An arginine juts from one of the target's helices, a long, positively charged side chain beside a stretch of surface rich in leucine. That surface belongs to a bacterial PIN-family toxin from a toxin-antitoxin system, and the binder designed against it was a 78-residue miniprotein. Every structure and outcome here was predicted, and none rests on a binding measurement.

Target sequence: MPRSAVVDTSVLVSAFLFPNSVPGRVLALADQGVYALHFSPIILEEFSRSLRNPRLIKTYPYTEESVNQWLDDLHKIGSLFLKPLAELDPVCRDPDDDHVIAAALAVEADTIVTGDKDLLVLAQYQQIRILTARDFLDEIE

Starting binder: SEEEEREIKNLIFEAFTLLFKNIFKARKEGGDSERKEFVKKQRAMLVSIVKKIVSGDGSFEEKRKDLKELISEMKRFQ

Structure prediction before any mutation:
């Protein structure tokens, strides 16, 4: 059975800004069908919020057209899921990260792919492994 | 149903696309407090709908209606 993963916002932002980076290659493998990519609607909202950050806007010259194209690509590549997130007792140091774990539980993903140290420090939650984009790429490539 | 889920997914992506369009317009026009206030309201409404989806609140028809109304408002400010 193919691997399945939930990505967090850090991976999506990196893939958008740097398509040829490790996060960008992880997204490209989902497009090729190497693994099943899932994300919740919260991740889209967090992505939106990240791209409104004045420092990011000032540093990187992304445009309305590039954002729209990326949203179209993401819509085709990954599976936005509409299931309610799993209910969790608090897990992460930053409770704003618990939704990533709840999403992975809800879709029964085997992996969370993240650059967030608060998630990575857990290494695993139940049967779900928590990996960097580099480590995930090394396993599926 | 799969058709209903596909419709909601399409509406969500359309709403985020329109939100970014309005954000970029507000930045371009600089200092237009009416447009900036409208964008802030649109974002808050979209966040509310996302929260309903992830919590499991509301029926498919309620979510569909909320998204369509929000999209209609977003288009009015194009």
């Amino acid at each position: 059975m193919p691997r399945s993963a939930v990505v967090d916002t850090s991976v999506l932002v990196s893939a958008f800004l740097f398509p040829n980076s490790v996060p960008g290659r992880v997204l490209a493998l989902a497009d090729q069908g190497v693994y099943a990519l899932h994300f919740s609607p919260i991740i889209l909202e967090e992505f939106s919020r990240s791209l409104r950050n004045p420092r990011l806007i000032k540093t990187y010259p992304y445009t309305e057209e590039s954002v729209n194209q990326w949203l179209d690509d993401l819509h085709k590549i990954g599976s936005l899921f509409l299931k309610p997130l799993a209910e969790l007792d608090p897990v992460c140091r930053d409770p704003d990260d618990d939704h990533v774990i709840a999403a992975a539980l809800a879709v029964e993903a085997d992996t969370i792919v993240t650059g967030d140290k608060d998630l990575l420090v857990l290494a695993q939650y139940q049967q779900i492994r928590i990996l960097t984009a580099r480590d995930f790429l090394d396993e599926i490539e | 149903s799969e058709e209903e889920e596909r419709e909601i997914k399409n509406l969500i992506f359309e709403a985020f696309t329109l939100l970014f369009k309005n954000i970029f317009k507000a930045r371009k026009e600089g200092g237009d407090s009416e447009r900036k206030e409208f964008v802030k309201k649109q974002r808050a409404m979209l966040v509310s709908i996302v929260k309903k989806i992830v919590s499991g609140d509301g029926s498919f028809e309620e979510k569909r209606k909320d998204l369509k109304e929000l999209i209609s408002e977003m288009k009015r400010f194009q």

The arginine was the target's Arg52. The binder's first helix ran from the target's Leu80 and Leu82 toward Arg52 and Glu64, while its second lay against Pro41, Ile42 and Glu45. Each trial made one swap in the reference, meaning the best design so far, which at first was the starting binder.

F13S was predicted to impair binding severely. On the binder's first helix, Phe13 had nestled among the target's Phe39, Leu44, Leu71, Leu74, His75 and Leu80. With serine there, the binder could no longer be placed reliably, probably because so small and polar a side chain left that greasy pocket unfilled.

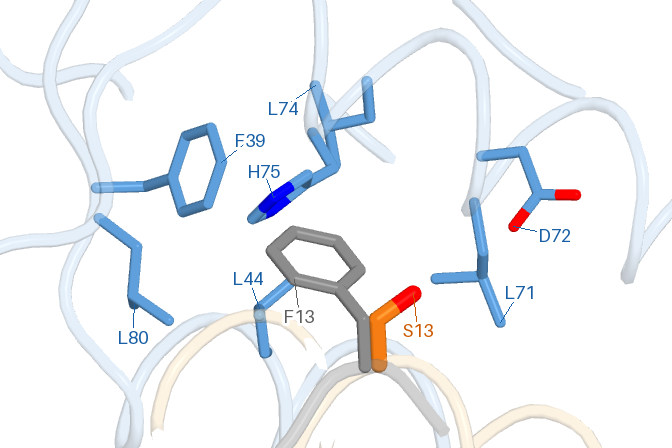
F13S near target Phe39, Leu44, Leu71 and His75, with the old side chain gray, the new one orange and target residues blue. In every panel, a dashed line is a polar contact in that particular model; the description keeps to bonds found in a majority of the models.

F20M was predicted to improve binding, and it became the reference. Phe20, further along the first helix, had touched the target's Ser48, Leu51, Val67 and Leu71. Methionine gave up Leu71 but kept the rest. Elsewhere, binder Asn10 settled against His75 and Thr17 against Asn68, while Arg43 stopped leaning on Arg52. A flexible hydrophobic chain may have let the helix seat itself better than a rigid ring had.

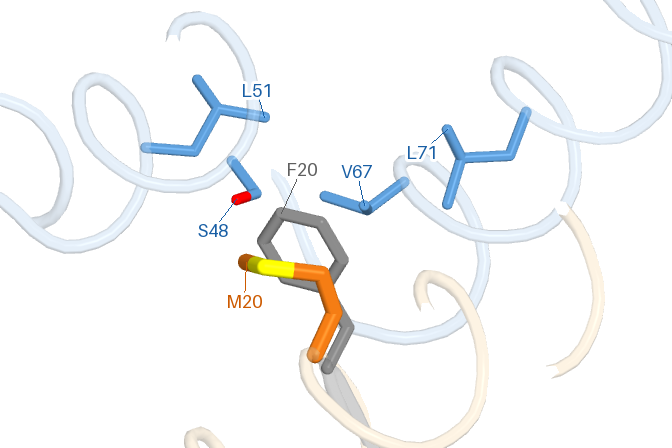
F20M with target Ser48, Leu51, Val67 and Leu71.

F24L was predicted to be neutral, so Phe24 stayed. Its ring had spread across the target's Tyr62, Thr63, Glu64 and Val67, whereas leucine reached only Glu64. Binder Met20 picked up Arg52, which may have offset the loss.

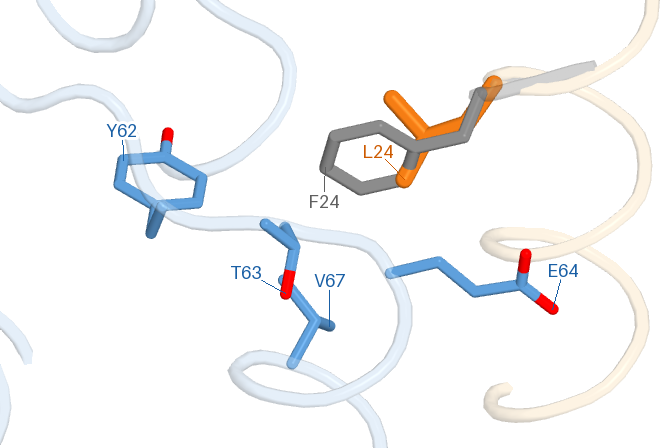
F24L with target Tyr62, Thr63, Glu64 and Val67.

With S55D, predicted binding was weaker. At the end of the binder's second helix, serine and aspartate alike only grazed the target's Pro84. Binder Arg43 moved back against Arg52, pairing like charges, but the contacts offered no clear explanation.

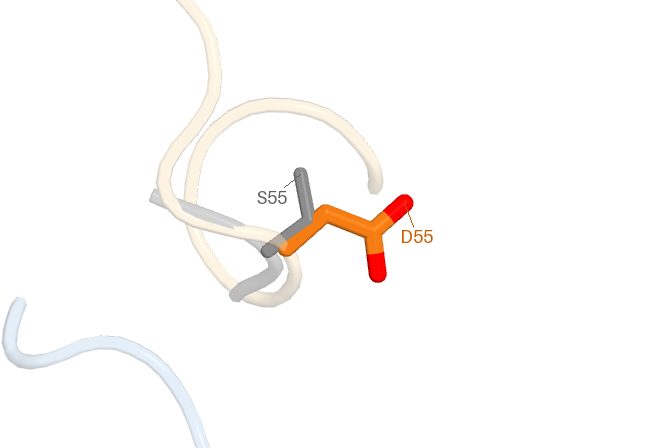
S55D, with no target residue near enough to be drawn.

G56V was also predicted to weaken binding. Gly56, in the binder loop that follows, had hardly met the target's Pro84. Valine rested against it, and binder Met20 and Arg43 both gained contact with Arg52. Glycine allows backbone angles that branched valine resists, so strain in the loop may have outweighed the added packing.

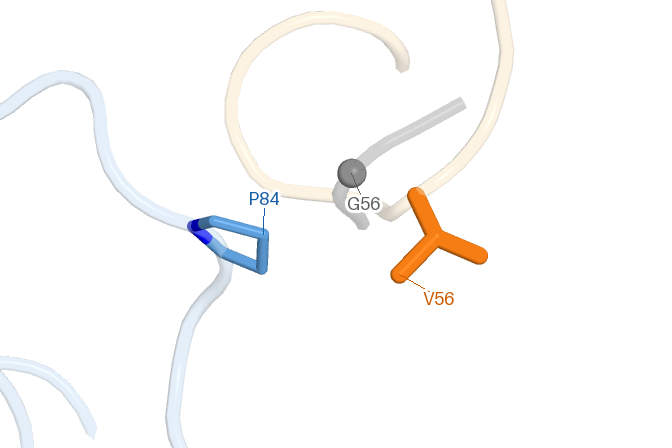
G56V beside target Pro84.

F13L was predicted to be strongly deleterious. The binder lost its well-defined position, and with it the packing of Phe13 in the target pocket around Phe39 and Leu74. Leucine is hydrophobic too, so the pocket seemed to need the size or flat shape of the ring as well.

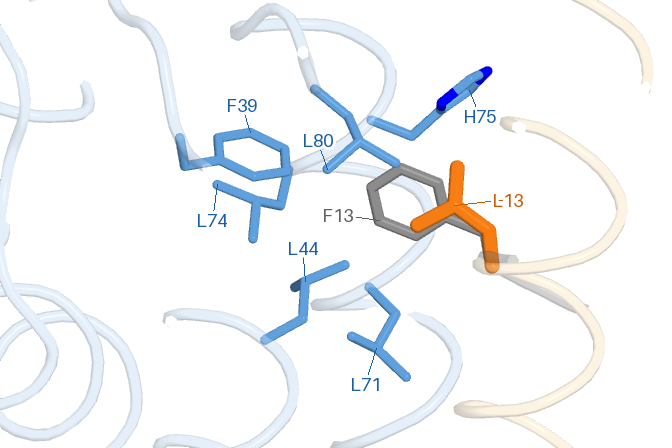
F13L with target Phe39, Leu44, Leu71, Leu74, His75 and Leu80.

R43E left predicted binding about the same and was not kept. On the binder's second helix, Arg43 had formed a salt bridge with the target's Glu45 while sitting near the positive Arg49 and Arg52. Glutamate reversed the arrangement, bridging to Arg52 but lying close to Glu45. Either charge apparently bought an attraction at the price of a repulsion.

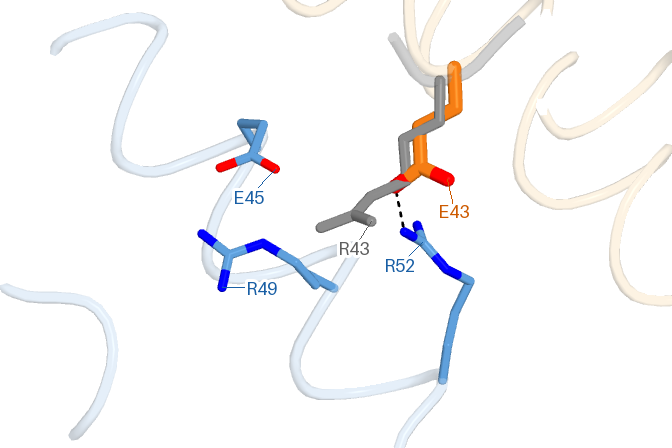
R43E among target Glu45, Arg49 and Arg52.

L19Y was predicted to be neutral too, and the reference stood. Leu19, on the binder's first helix, had only brushed the target's Ser48. The larger tyrosine made fuller contact with it, but binder Thr17 lost Asn68, in what looked like an even trade.

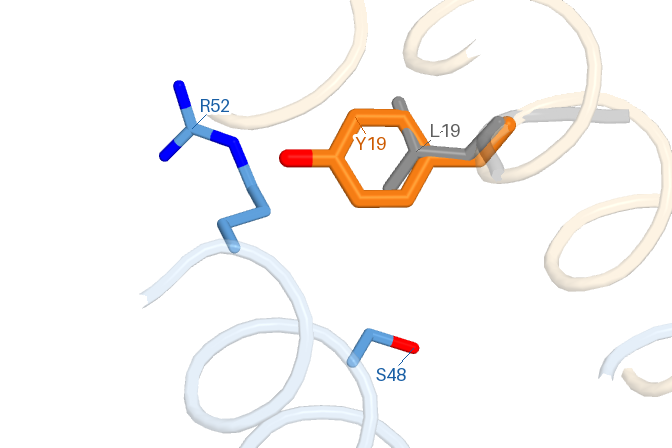
L19Y with target Ser48 and Arg52.

The F13K variant was predicted to bind more weakly than the reference. Lysine abandoned most of the pocket that Phe13 had filled, touching the target's His75 and forming a salt bridge with Asp72. Binder Asn10 also lost its hydrogen bond and packing with His75. The salt bridge may explain why the damage was less than with serine or leucine, but it seemed a poor substitute for a buried ring.

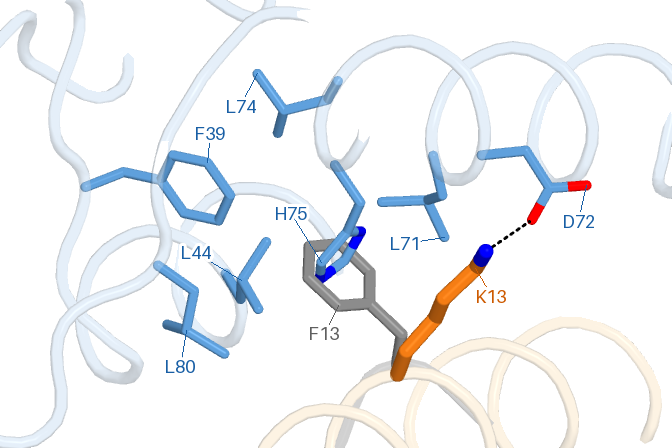
F13K with target Asp72, His75 and the pocket around Phe39.

F24K was predicted to impair binding. Of the target patch from Tyr62 to Val67 that binder Phe24 had covered, lysine retained only Glu64, and made no salt bridge with it. Leucine had lost the same contacts without penalty, which suggested that this position cared more about hydrophobic character than about a ring.

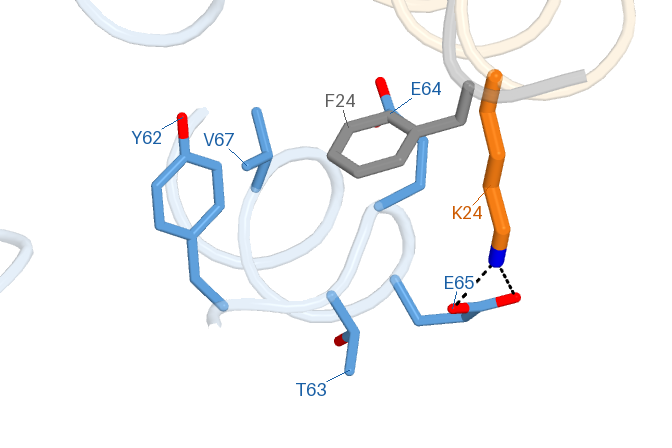
F24K with target Tyr62, Thr63, Glu64, Glu65 and Val67.

Predicted binding was far weaker with V50R. Val50, on the binder's second helix, had fitted against the target's Pro41 and Ile42. With arginine, no dependable binding arrangement emerged, plausibly because a long, charged chain could not be accommodated on that nonpolar spot.

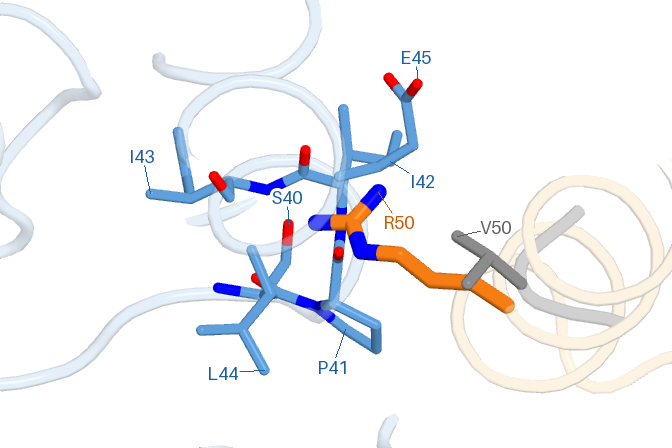
V50R laid onto the earlier design's pose, near target Pro41, Ile42 and Glu45.

F13Q was predicted to weaken binding sharply. Where binder Phe13 had sat among the target's leucines and Phe39, glutamine left the placement of the whole binder uncertain. Its amide needs hydrogen-bond partners, which a mostly hydrocarbon pocket would struggle to supply.

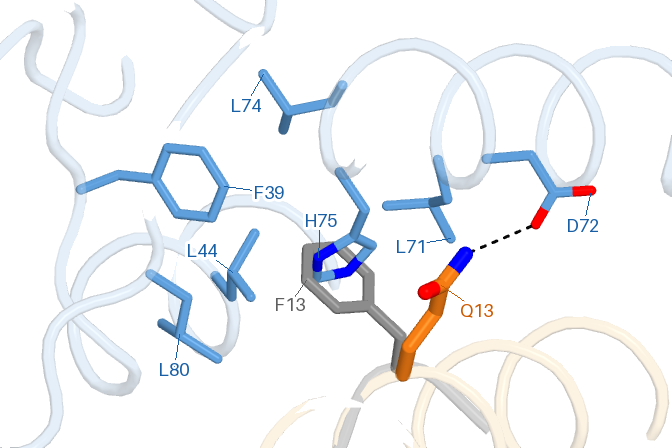
F13Q with target Phe39, Leu44, Leu71, Leu74, His75 and Leu80.

V50Q was likewise predicted to be highly deleterious. The binder again had no convincing position once Val50 was gone from the target's Pro41 and Ile42. Glutamine is uncharged, so charge alone could not account for both results here; length and polarity were likelier culprits.

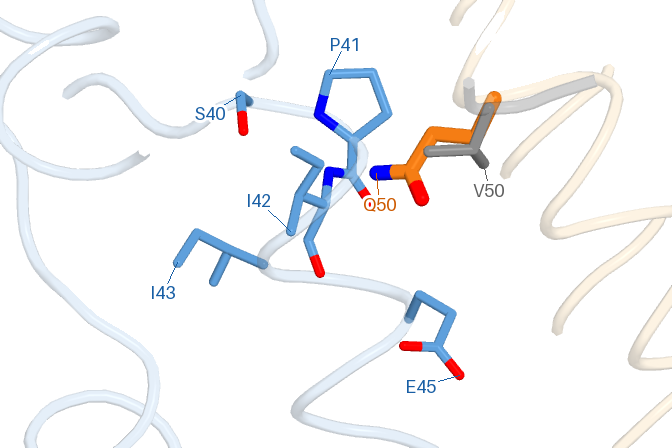
V50Q laid onto the earlier design's pose, near target Pro41, Ile42 and Glu45.

R27Y made little difference to predicted binding and was set aside. Late in the binder's first helix, Arg27 had hydrogen-bonded to the backbone of the target's Arg52 and lain against that residue and Ile57. Tyrosine held no lasting contact. Its neighbors may have compensated, as binder Met20 reached Arg52 and Phe24 exchanged Tyr62 for Ile57.

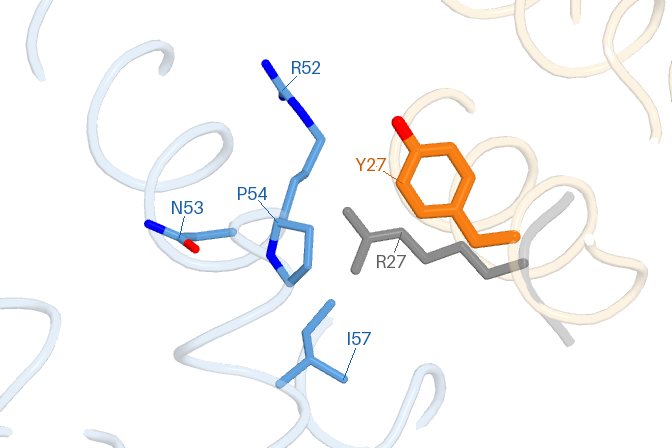
R27Y with target Arg52, Asn53, Pro54 and Ile57.

R43P was predicted to strengthen binding greatly, and it joined F20M in the new reference. The binder gave up the salt bridge from Arg43 to the target's Glu45, but also shed the repulsion from Arg49 and Arg52. Proline tucked against Arg52, as did binder Met20. Unlike arginine or glutamate, a compact, uncharged residue could probably sit among these mixed charges without repelling any. Proline may also have reshaped the second helix, though the contacts could not establish that.

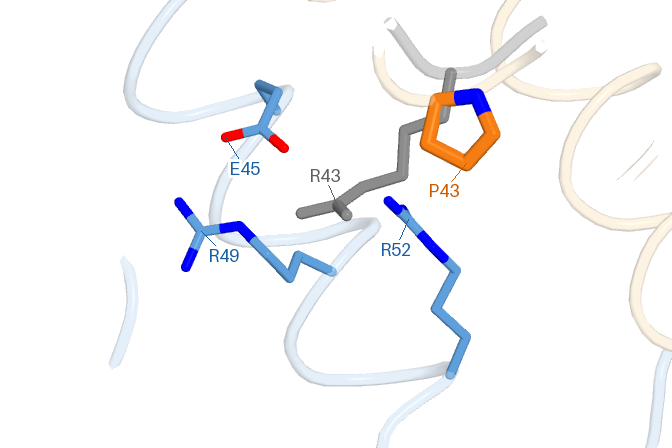
R43P among target Glu45, Arg49 and Arg52.

K21P was predicted to be deleterious. Binder Lys21 had lain against the target's Glu64 and Asn68, and proline kept only Glu64. New contacts appeared, from the backbone of binder Thr17 to Asn68, Leu19 to Arg52 and Met20 to Glu64. Proline cannot donate a backbone hydrogen bond, so these shifts may have reflected distortion of the first helix.

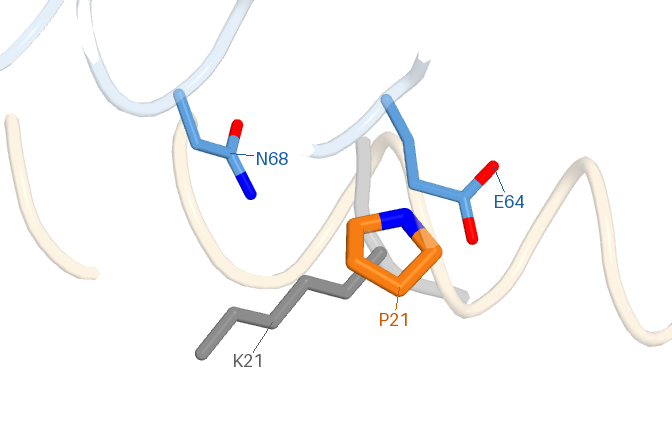
K21P with target Glu64 and Asn68.

The L19P variant was predicted to bind far more weakly. Leu19 had skimmed the target's Ser48 and Arg52, and proline pressed on Arg52. However, binder Arg27 lost its hydrogen bond to that residue, Pro43 lost its packing there, and Val50 replaced Val47 against Glu45. Since tyrosine had been tolerated, the likely cause was a disturbed backbone that unsettled both helices.

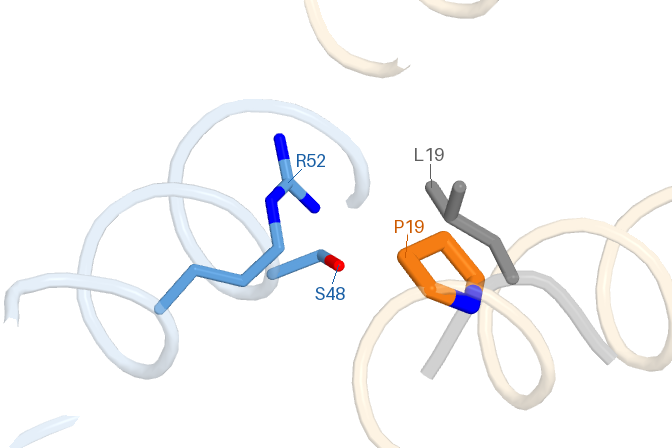
L19P with target Ser48 and Arg52.

The best design overall was F20M+R43P, predicted to bind far more tightly than the starting binder, with a confidently modelled interface.

Final binder: SEEEEREIKNLIFEAFTLLMKNIFKARKEGGDSERKEFVKKQPAMLVSIVKKIVSGDGSFEEKRKDLKELISEMKRFQ

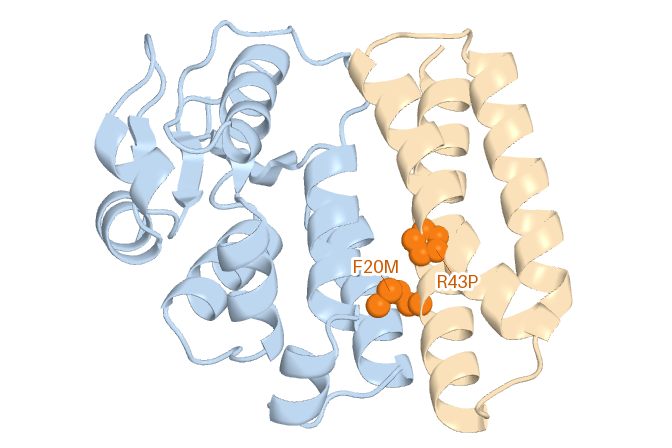
The final complex, with the target pale blue, the binder pale orange and the side chains changed by F20M+R43P as orange spheres.

The predictions favored a binder anchored by phenylalanine at position 13, in the target pocket around Phe39, Leu71 and Leu74, and by a compact hydrophobic valine at 50, against Pro41 and Ile42. They preferred flexible methionine at 20, a hydrophobic side chain at 24, and uncharged proline at 43 beside the target's Arg52. Binder Lys9, Asn10, Phe16 and Val54 also contributed contacts but were never varied, while positions 19 and 27 each tolerated tyrosine.

The predictions argued against smaller or polar residues at 13, long polar ones at 50, lysine at 24, aspartate at 55, valine in place of the loop glycine at 56, and proline in the middle of the first helix. Above all, they favored filling the target's hydrophobic sites while keeping charge away from the binder position that faced Glu45, Arg49 and Arg52.